# Side-chain changes in a minibinder against the SUPV3L1 helicase

The target is the helicase C-terminal domain of human mitochondrial ATP-dependent RNA helicase SUPV3L1.

Target sequence: VLDHALESLDNLRPGDCIVCFSKNDIYSVSRQIEIRGLESAVIYGSLPPGTKLAQAKKFNDPNDPCKILVATDAIGMGLNLSIRRIIFYSLIKPSINEKGERELEPITTSQALQIAGRAGRFSSRFKEGEVTTMNHEDLSLLKEILKRPVDPIRAAGLHPTAEQIE

Starting binder: SNNLPPAERRIQLRMDIPATKVVLDALLARAIAREARKRANGGRSPPEEEAIAEADQARFNALFPLLEELKVELDEVNQ

This is the structural model for those sequences.
Amino acid sequence: VLDHALESLDNLRPGDCIVCFSKNDIYSVSRQIEIRGLESAVIYGSLPPGTKLAQAKKFNDPNDPCKILVATDAIGMGLNLSIRRIIFYSLIKPSINEKGERELEPITTSQALQIAGRAGRFSSRFKEGEVTTMNHEDLSLLKEILKRPVDPIRAAGLHPTAEQIE
Amino acid sequence: SNNLPPAERRIQLRMDIPATKVVLDALLARAIAREARKRANGGRSPPEEEAIAEADQARFNALFPLLEELKVELDEVNQ
Repeated sequence: VLDHALESLDNLRPGDCIVCFSKNDIYSVSRQIEIRGLESAVIYGSLPPGTKLAQAKKFNDPNDPCKILVATDAIGMGLNLSIRRIIFYSLIKPSINEKGERELEPITTSQALQIAGRAGRFSSRFKEGEVTTMNHEDLSLLKEILKRPVDPIRAAGLHPTAEQIE
Repeated sequence: SNNLPPAERRIQLRMDIPATKVVLDALLARAIAREARKRANGGRSPPEEEAIAEADQARFNALFPLLEELKVELDEVNQ
């Protein structure tokens, strides 16, 4: 995890992926990127499969002007994405409590590790992947979350994506 | 509804995409304002406001994927 948050969308670089936990935030962030004259790809789970693939191809293509990805935690599953830096827009996501009610809670260590692992740290050049937060005040919390032990029973099968709750 | 010749479809998409953004922008602005009122009111909303919020969110969730599909289609028509 980097020592500095992004703090401004002006600090975006090619290969950056901003991870949001709601469609409202994805839309809001993509609009702010567009206002800055940049292009972004958008990926979230309820997009049609062909649309998700088209967005992934644009982001991965070094010749496409679309250099930024804005996505939900669904990027942790099943897409090949050439991400250089993961930026957590928030660490709070909707979830379903034991009564079946919606609530907001911090992401789990398993979720955070799964998302962070999509940065270039998977490559044979493990030193190239970067992970940070949008806001400085979240950076210490992210570092703390990543240090917690992972409960194997809770790992992936018990925590729906933010999109499944909405 | 999208069987128009490419030139006419391009014109329709160029109108539909900004129109869809206007609606999404309005729904987002309403959601932001509603959350601010909820915070100011101790985290509670009247039942009628919660019903409106649910309907707004459903409309947003339907329109946002549509916007992304329209943008992909415009790219294809511009080829």

All structures and effects on binding described here come from computation, and none has been measured.

## N61D

N61, on the binder's second helix, only grazes target K23. Changing it to aspartate has a positive predicted effect, and this mutant becomes the parent, the design on which further changes are made.

D61 makes no closer contact than the asparagine did. The two side chains are nearly the same size, so the likely gain is attraction between the new negative charge and the nearby lysine.

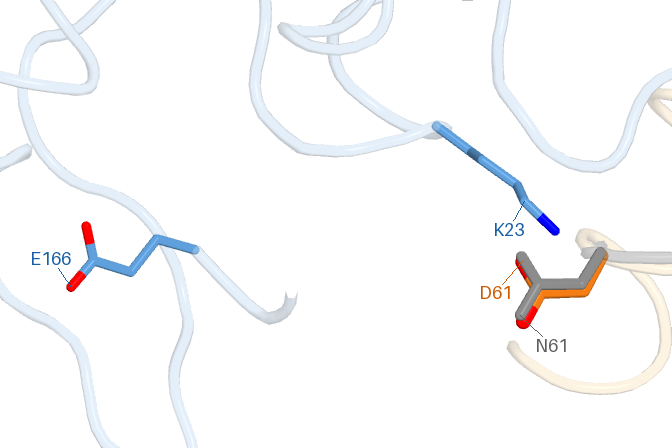
Binder change N61D near target K23 and E166, with the old side chain in gray, the new one in orange and target residues in blue. Here and below, any dashes link polar atoms that lie close in one sampled model; the text counts only contacts that most of the models share.

## F64L+E68V

Further along helix 2, binder F64 lies against target K23, I26, Y27 and Y44, while binder E68 rests on target V42 and L47. With leucine and valine in their places, the predicted effect is strongly positive, and both changes join N61D in the parent.

L64 keeps the old contacts except I26. V68 retains V42 and L47 and adds target T51 and Q55. Removing a carboxylate from a hydrophobic patch plausibly avoids the cost of stripping water from a charge, but the two changes arrive together and neither can take the credit alone.

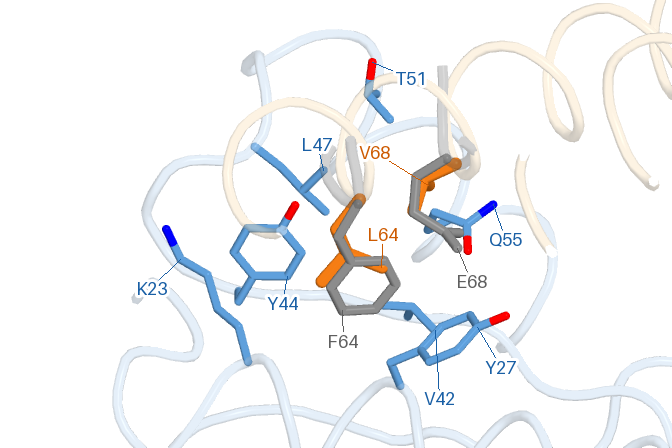
Binder changes F64L+E68V among target K23, Y27, V42, Y44, L47, T51 and Q55.

## L28S+F60S

Binder L28, on helix 1, contacts target N24 and S28, and binder F60, on helix 2, covers target K23, N24 and Y27. Both become serine. The predicted effect is strongly negative, so the parent stays.

The serine at binder position 28 has no lasting contact, and the one at 60 just brushes target N24. Small polar groups probably cannot replace the nonpolar surface buried against this target helix.

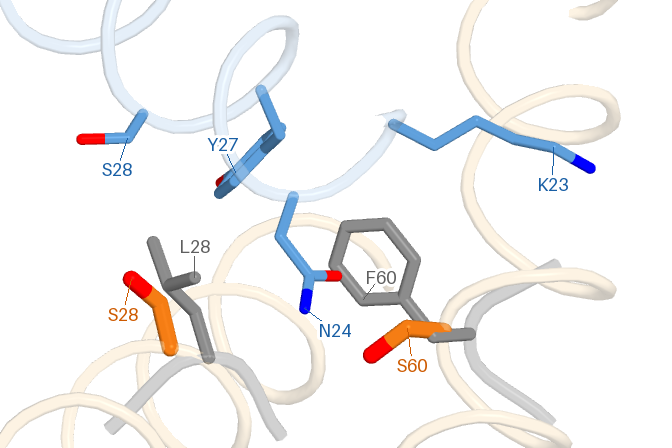
Binder changes L28S+F60S opposite target K23, N24, Y27 and S28.

## A31T+L64A

This mutant puts threonine at binder A31, a helix 1 residue that skims target N24, and alanine at binder L64, which sits against target K23, Y27 and Y44. The predicted effect is neutral, and neither change is kept.

T31 remains marginal. A64 gives up the leucine's packing but shows a backbone hydrogen bond to target Y44, which binder P65 now also contacts. These may compensate, and a large side chain at 64 appears dispensable.

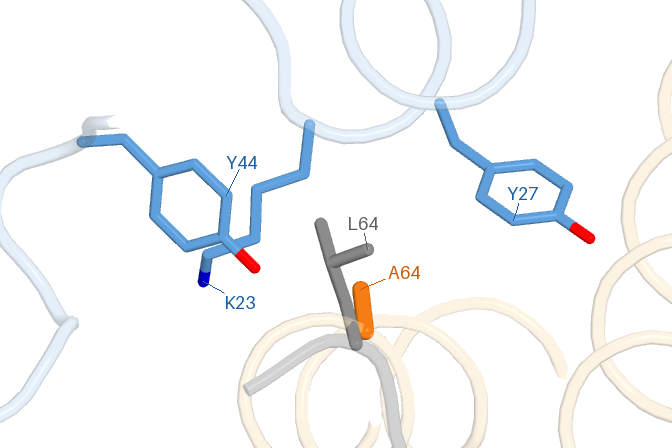
Binder change L64A beside target K23, Y27 and Y44.

## L24V

On helix 1, binder L24 leans on target Y27. Shortening it to valine leaves predicted binding about the same, and the parent keeps leucine.

V24 still reaches the tyrosine, and binder L28 now touches it too, although binder K21 loses its backbone hydrogen bond there. Either aliphatic side chain seems adequate against this ring.

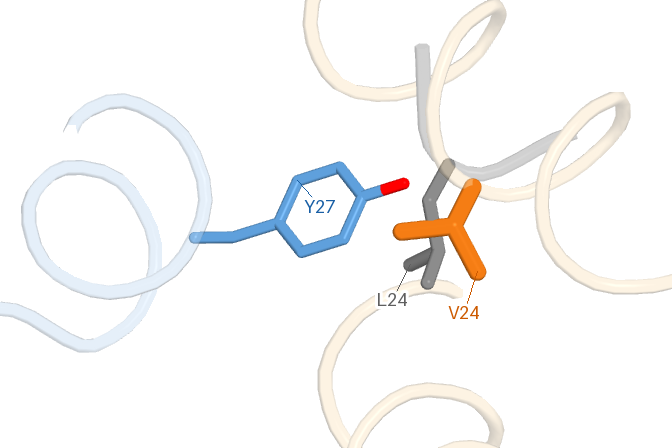
Binder change L24V next to target Y27.

## V68Y

Binder V68, in contact with target V42, L47, T51 and Q55, is enlarged to tyrosine. The effect is predicted to be neutral, so valine stays.

Y68 holds on to V42 and Q55 only, while binder V72 picks up target T51. The site apparently has room for a ring but offers no reward for the extra bulk.

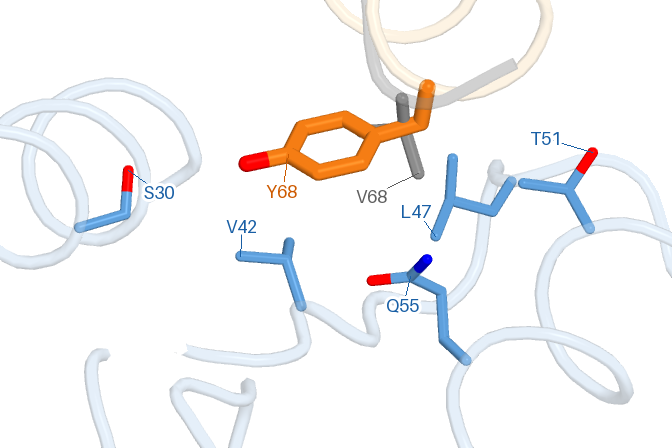
Binder change V68Y with target S30, V42, L47, T51 and Q55.

## L28H+D61A

Histidine replaces binder L28, which meets target N24 and S28, and alanine replaces binder D61, at the fringe of target K23. Together they have a large negative predicted effect and are dropped.

H28 touches target S28 but no longer N24, and binder Q57 loses its hydrogen bond to N24. A61 stays near K23 with no charge to attract it. The penalty could come from disturbing the fit around N24, from losing the acid, or from both.

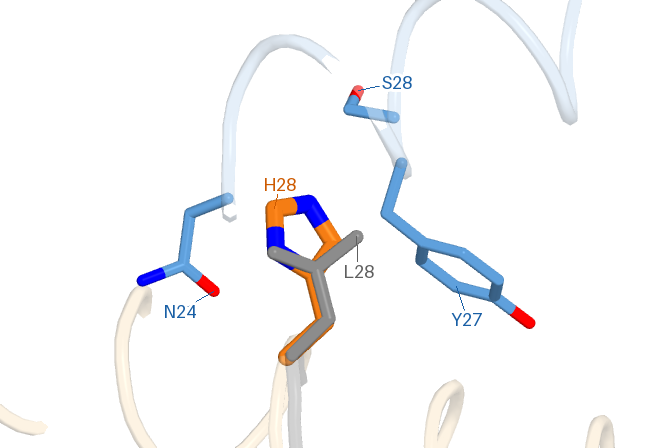
Binder change L28H facing target N24, Y27 and S28.

## K21L

Binder K21, on helix 1, forms a salt bridge with target E34 and a backbone hydrogen bond to target Y27, but lies close to the positive charge of target R31. Leucine here is neutral in the prediction and is not adopted.

L21 keeps the backbone bond and settles against Y27 and R31, while binder K71 pairs with E34. New packing and relief of repulsion may roughly balance the loss of the original salt bridge.

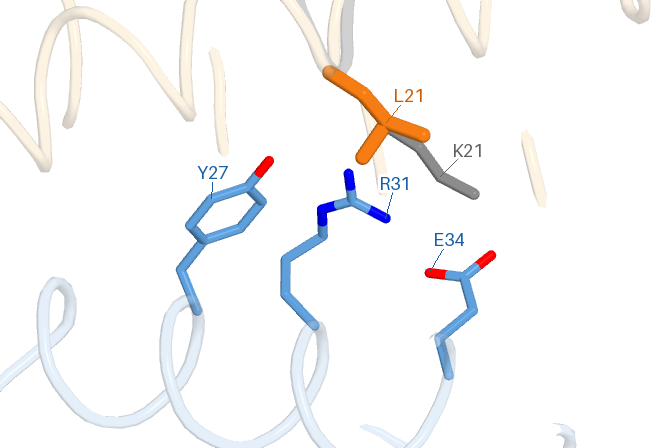
Binder change K21L near target Y27, R31 and E34.

## K21L+L67M

The same change at binder K21 is now combined with methionine at binder L67, which contacts target Y27 from helix 2. Predicted binding hardly moves, and the parent is retained.

L21 behaves as it did alone, and M67 preserves the tyrosine contact. Methionine seems to be a comparable hydrophobic substitute for leucine here.

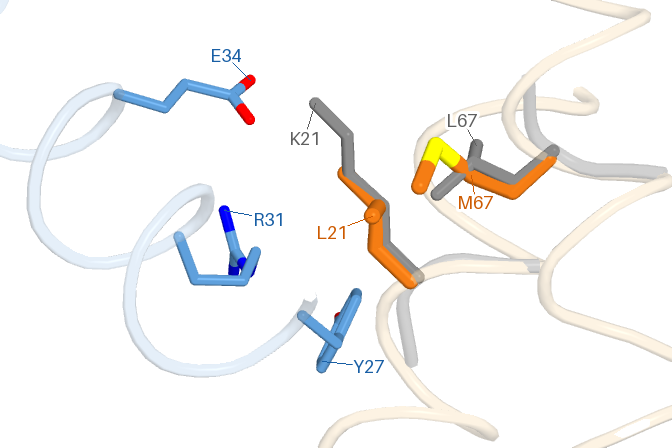
Binder changes K21L+L67M around target Y27, R31 and E34.

## P65Y+E69A

In helix 2, binder P65 lightly touches target Y44 and L47, and binder E69 rests on target T51. Changing them to tyrosine and alanine has a neutral predicted effect, so neither is carried forward.

Y65 makes a backbone hydrogen bond to Y44 and lies against target L47 and P48. However, A69 has no stable contact, and binder V68 loses T51. Gains and losses may cancel.

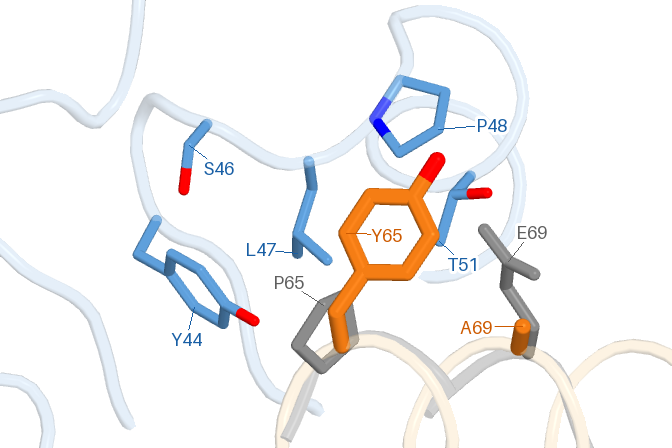
Binder changes P65Y+E69A alongside target Y44, S46, L47, P48 and T51.

## V68I+E69I

Isoleucine replaces both binder V68, on the patch formed by target V42, L47, T51 and Q55, and binder E69, on T51. The predicted effect is negligible, and the parent stands.

I68 has the same partners as valine, and I69 shifts to target P48. More hydrophobic bulk apparently adds little where the patch is already covered.

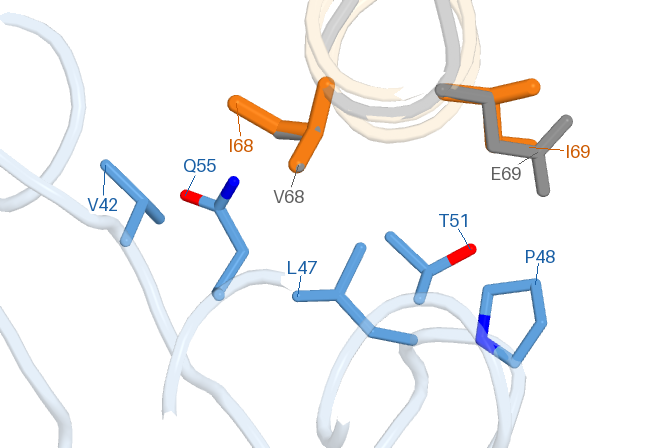
Binder changes V68I+E69I with target V42, L47, P48, T51 and Q55.

## A19T

Binder A19, on helix 1, has no persistent contact with the target. Threonine makes no appreciable difference to predicted binding and is not kept.

T19 is likewise out of reach. A salt bridge appears elsewhere, between binder K71 and target E34, showing that a new modelled contact need not bring a net benefit.

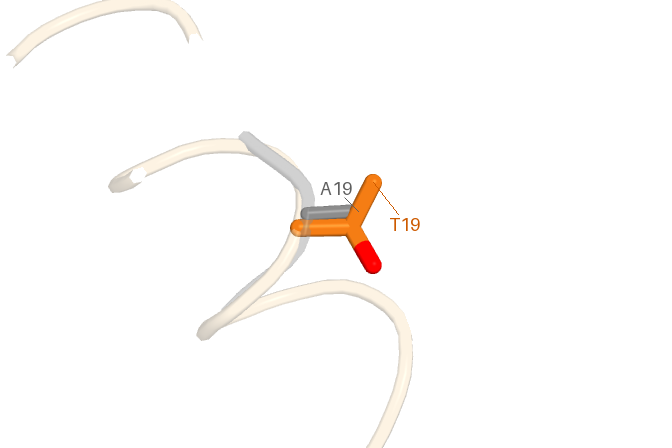
Binder change A19T, with no target residue near enough to be drawn.

## A58P+V68I

Binder A58, a helix 2 residue without a steady target partner, becomes proline, and binder V68, on the patch around target V42 and L47, becomes isoleucine. The pair is neutral in its predicted effect and is set aside.

P58 stays off the target, while I68 adds target Y44 to the valine's contacts. Proline usually strains a helix, but no net cost shows here.

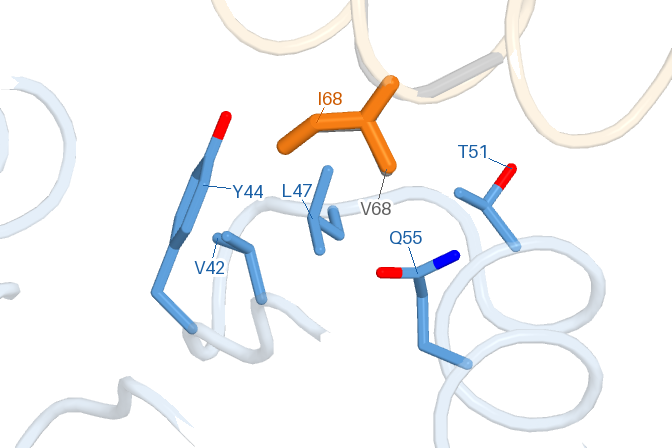
Binder change V68I against target V42, Y44, L47, T51 and Q55.

## P65E

Binder P65, in glancing contact with the target loop residues Y44 and L47, becomes glutamate. The predicted effect is slightly positive, making this mutant the parent.

E65 forms a backbone hydrogen bond to Y44 and meets target P48, and binder D61 now packs against target K23. Replacing proline frees a backbone NH and may help the helix sit against the loop. Tyrosine made the same bond without a net gain when paired with E69A, so the bond alone may not explain the result.

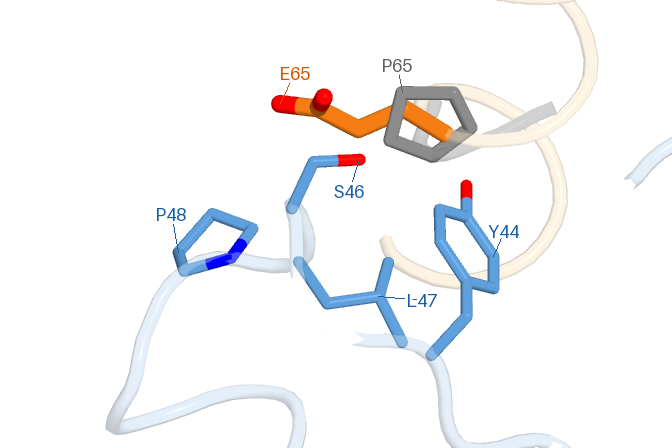
Binder change P65E beside target Y44, S46, L47 and P48.

## V72Q+D75Q

Near the end of helix 2, binder V72 contacts target A54 and Q55, and binder D75 forms a salt bridge with target K58. Glutamine at both gives a neutral predicted effect, leaving the parent as it is.

Q72 hydrogen bonds to Q55, while Q75 stays against K58 and hydrogen bonds to target D64. These polar contacts seem to be an even trade for the lost packing and charge pair.

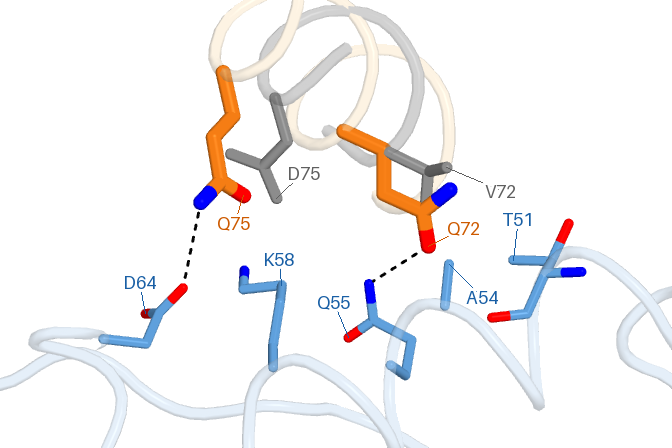
Binder changes V72Q+D75Q near target T51, A54, Q55, K58 and D64.

## N3G+V68I

Glycine replaces binder N3, a loop residue with no regular target contact, and isoleucine replaces binder V68, which in this parent touches target V42, L47 and Q55. Predicted binding is essentially unchanged, and neither is kept.

G3 gains no contact and I68 has the valine's partners, which is consistent with the flat result.

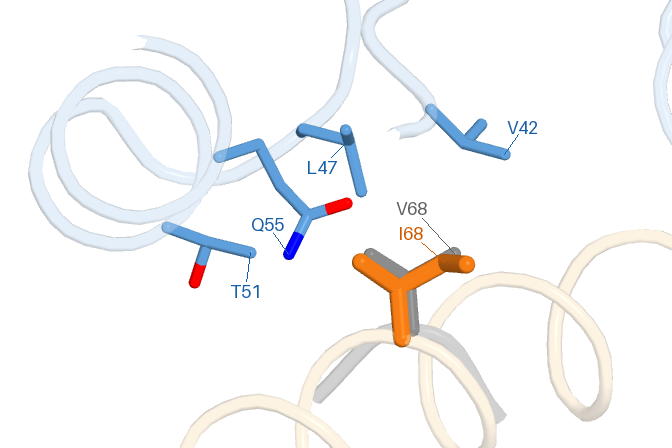
Binder change V68I among target V42, L47, T51 and Q55.

## The resulting design

The best design is N61D+F64L+P65E+E68V, whose predicted effect relative to the start is strongly positive and whose interface is modelled with confidence.

Final binder: SNNLPPAERRIQLRMDIPATKVVLDALLARAIAREARKRANGGRSPPEEEAIAEADQARFDALLELLVELKVELDEVNQ

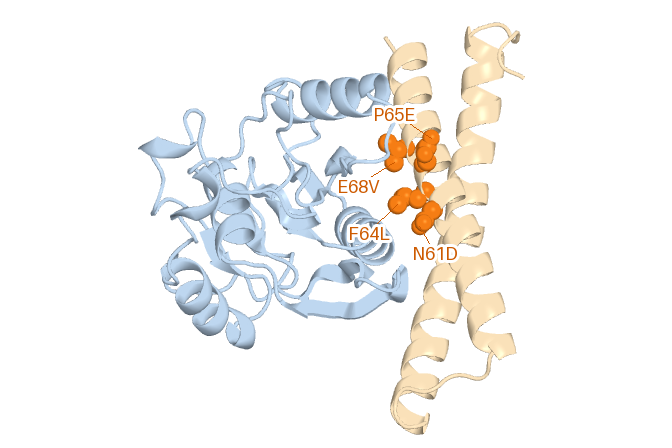
The whole final complex, with the target in pale blue, the binder in pale orange and side chains that differ from the start as orange spheres.

## What this target wants from a binder

The predictions favor hydrophobic cover over the target helix bearing K23, N24, Y27 and S28. Binder L28 and F60 supply it, with support from L24, L64 and L67, where other nonpolar side chains are tolerated. At binder position 68, facing target V42 and L47, valine, isoleucine and tyrosine do about equally well, and leucine at 64 with valine at 68 is much preferred to phenylalanine with glutamate.

Around this core, the predictions favor aspartate at binder position 61, near target K23, and slightly prefer glutamate to proline at 65. The final model also has a hydrogen bond from binder Q57 to target N24, and salt bridges from binder K21, D25 and D75 to target E34, R31 and K58, respectively. The charges at 21 and 75 appear replaceable.

The changes to avoid are polar residues at binder position 28 combined with loss of either the ring at 60 or the acid at 61. Extra bulk at 68 and changes away from the interface bring no predicted gain.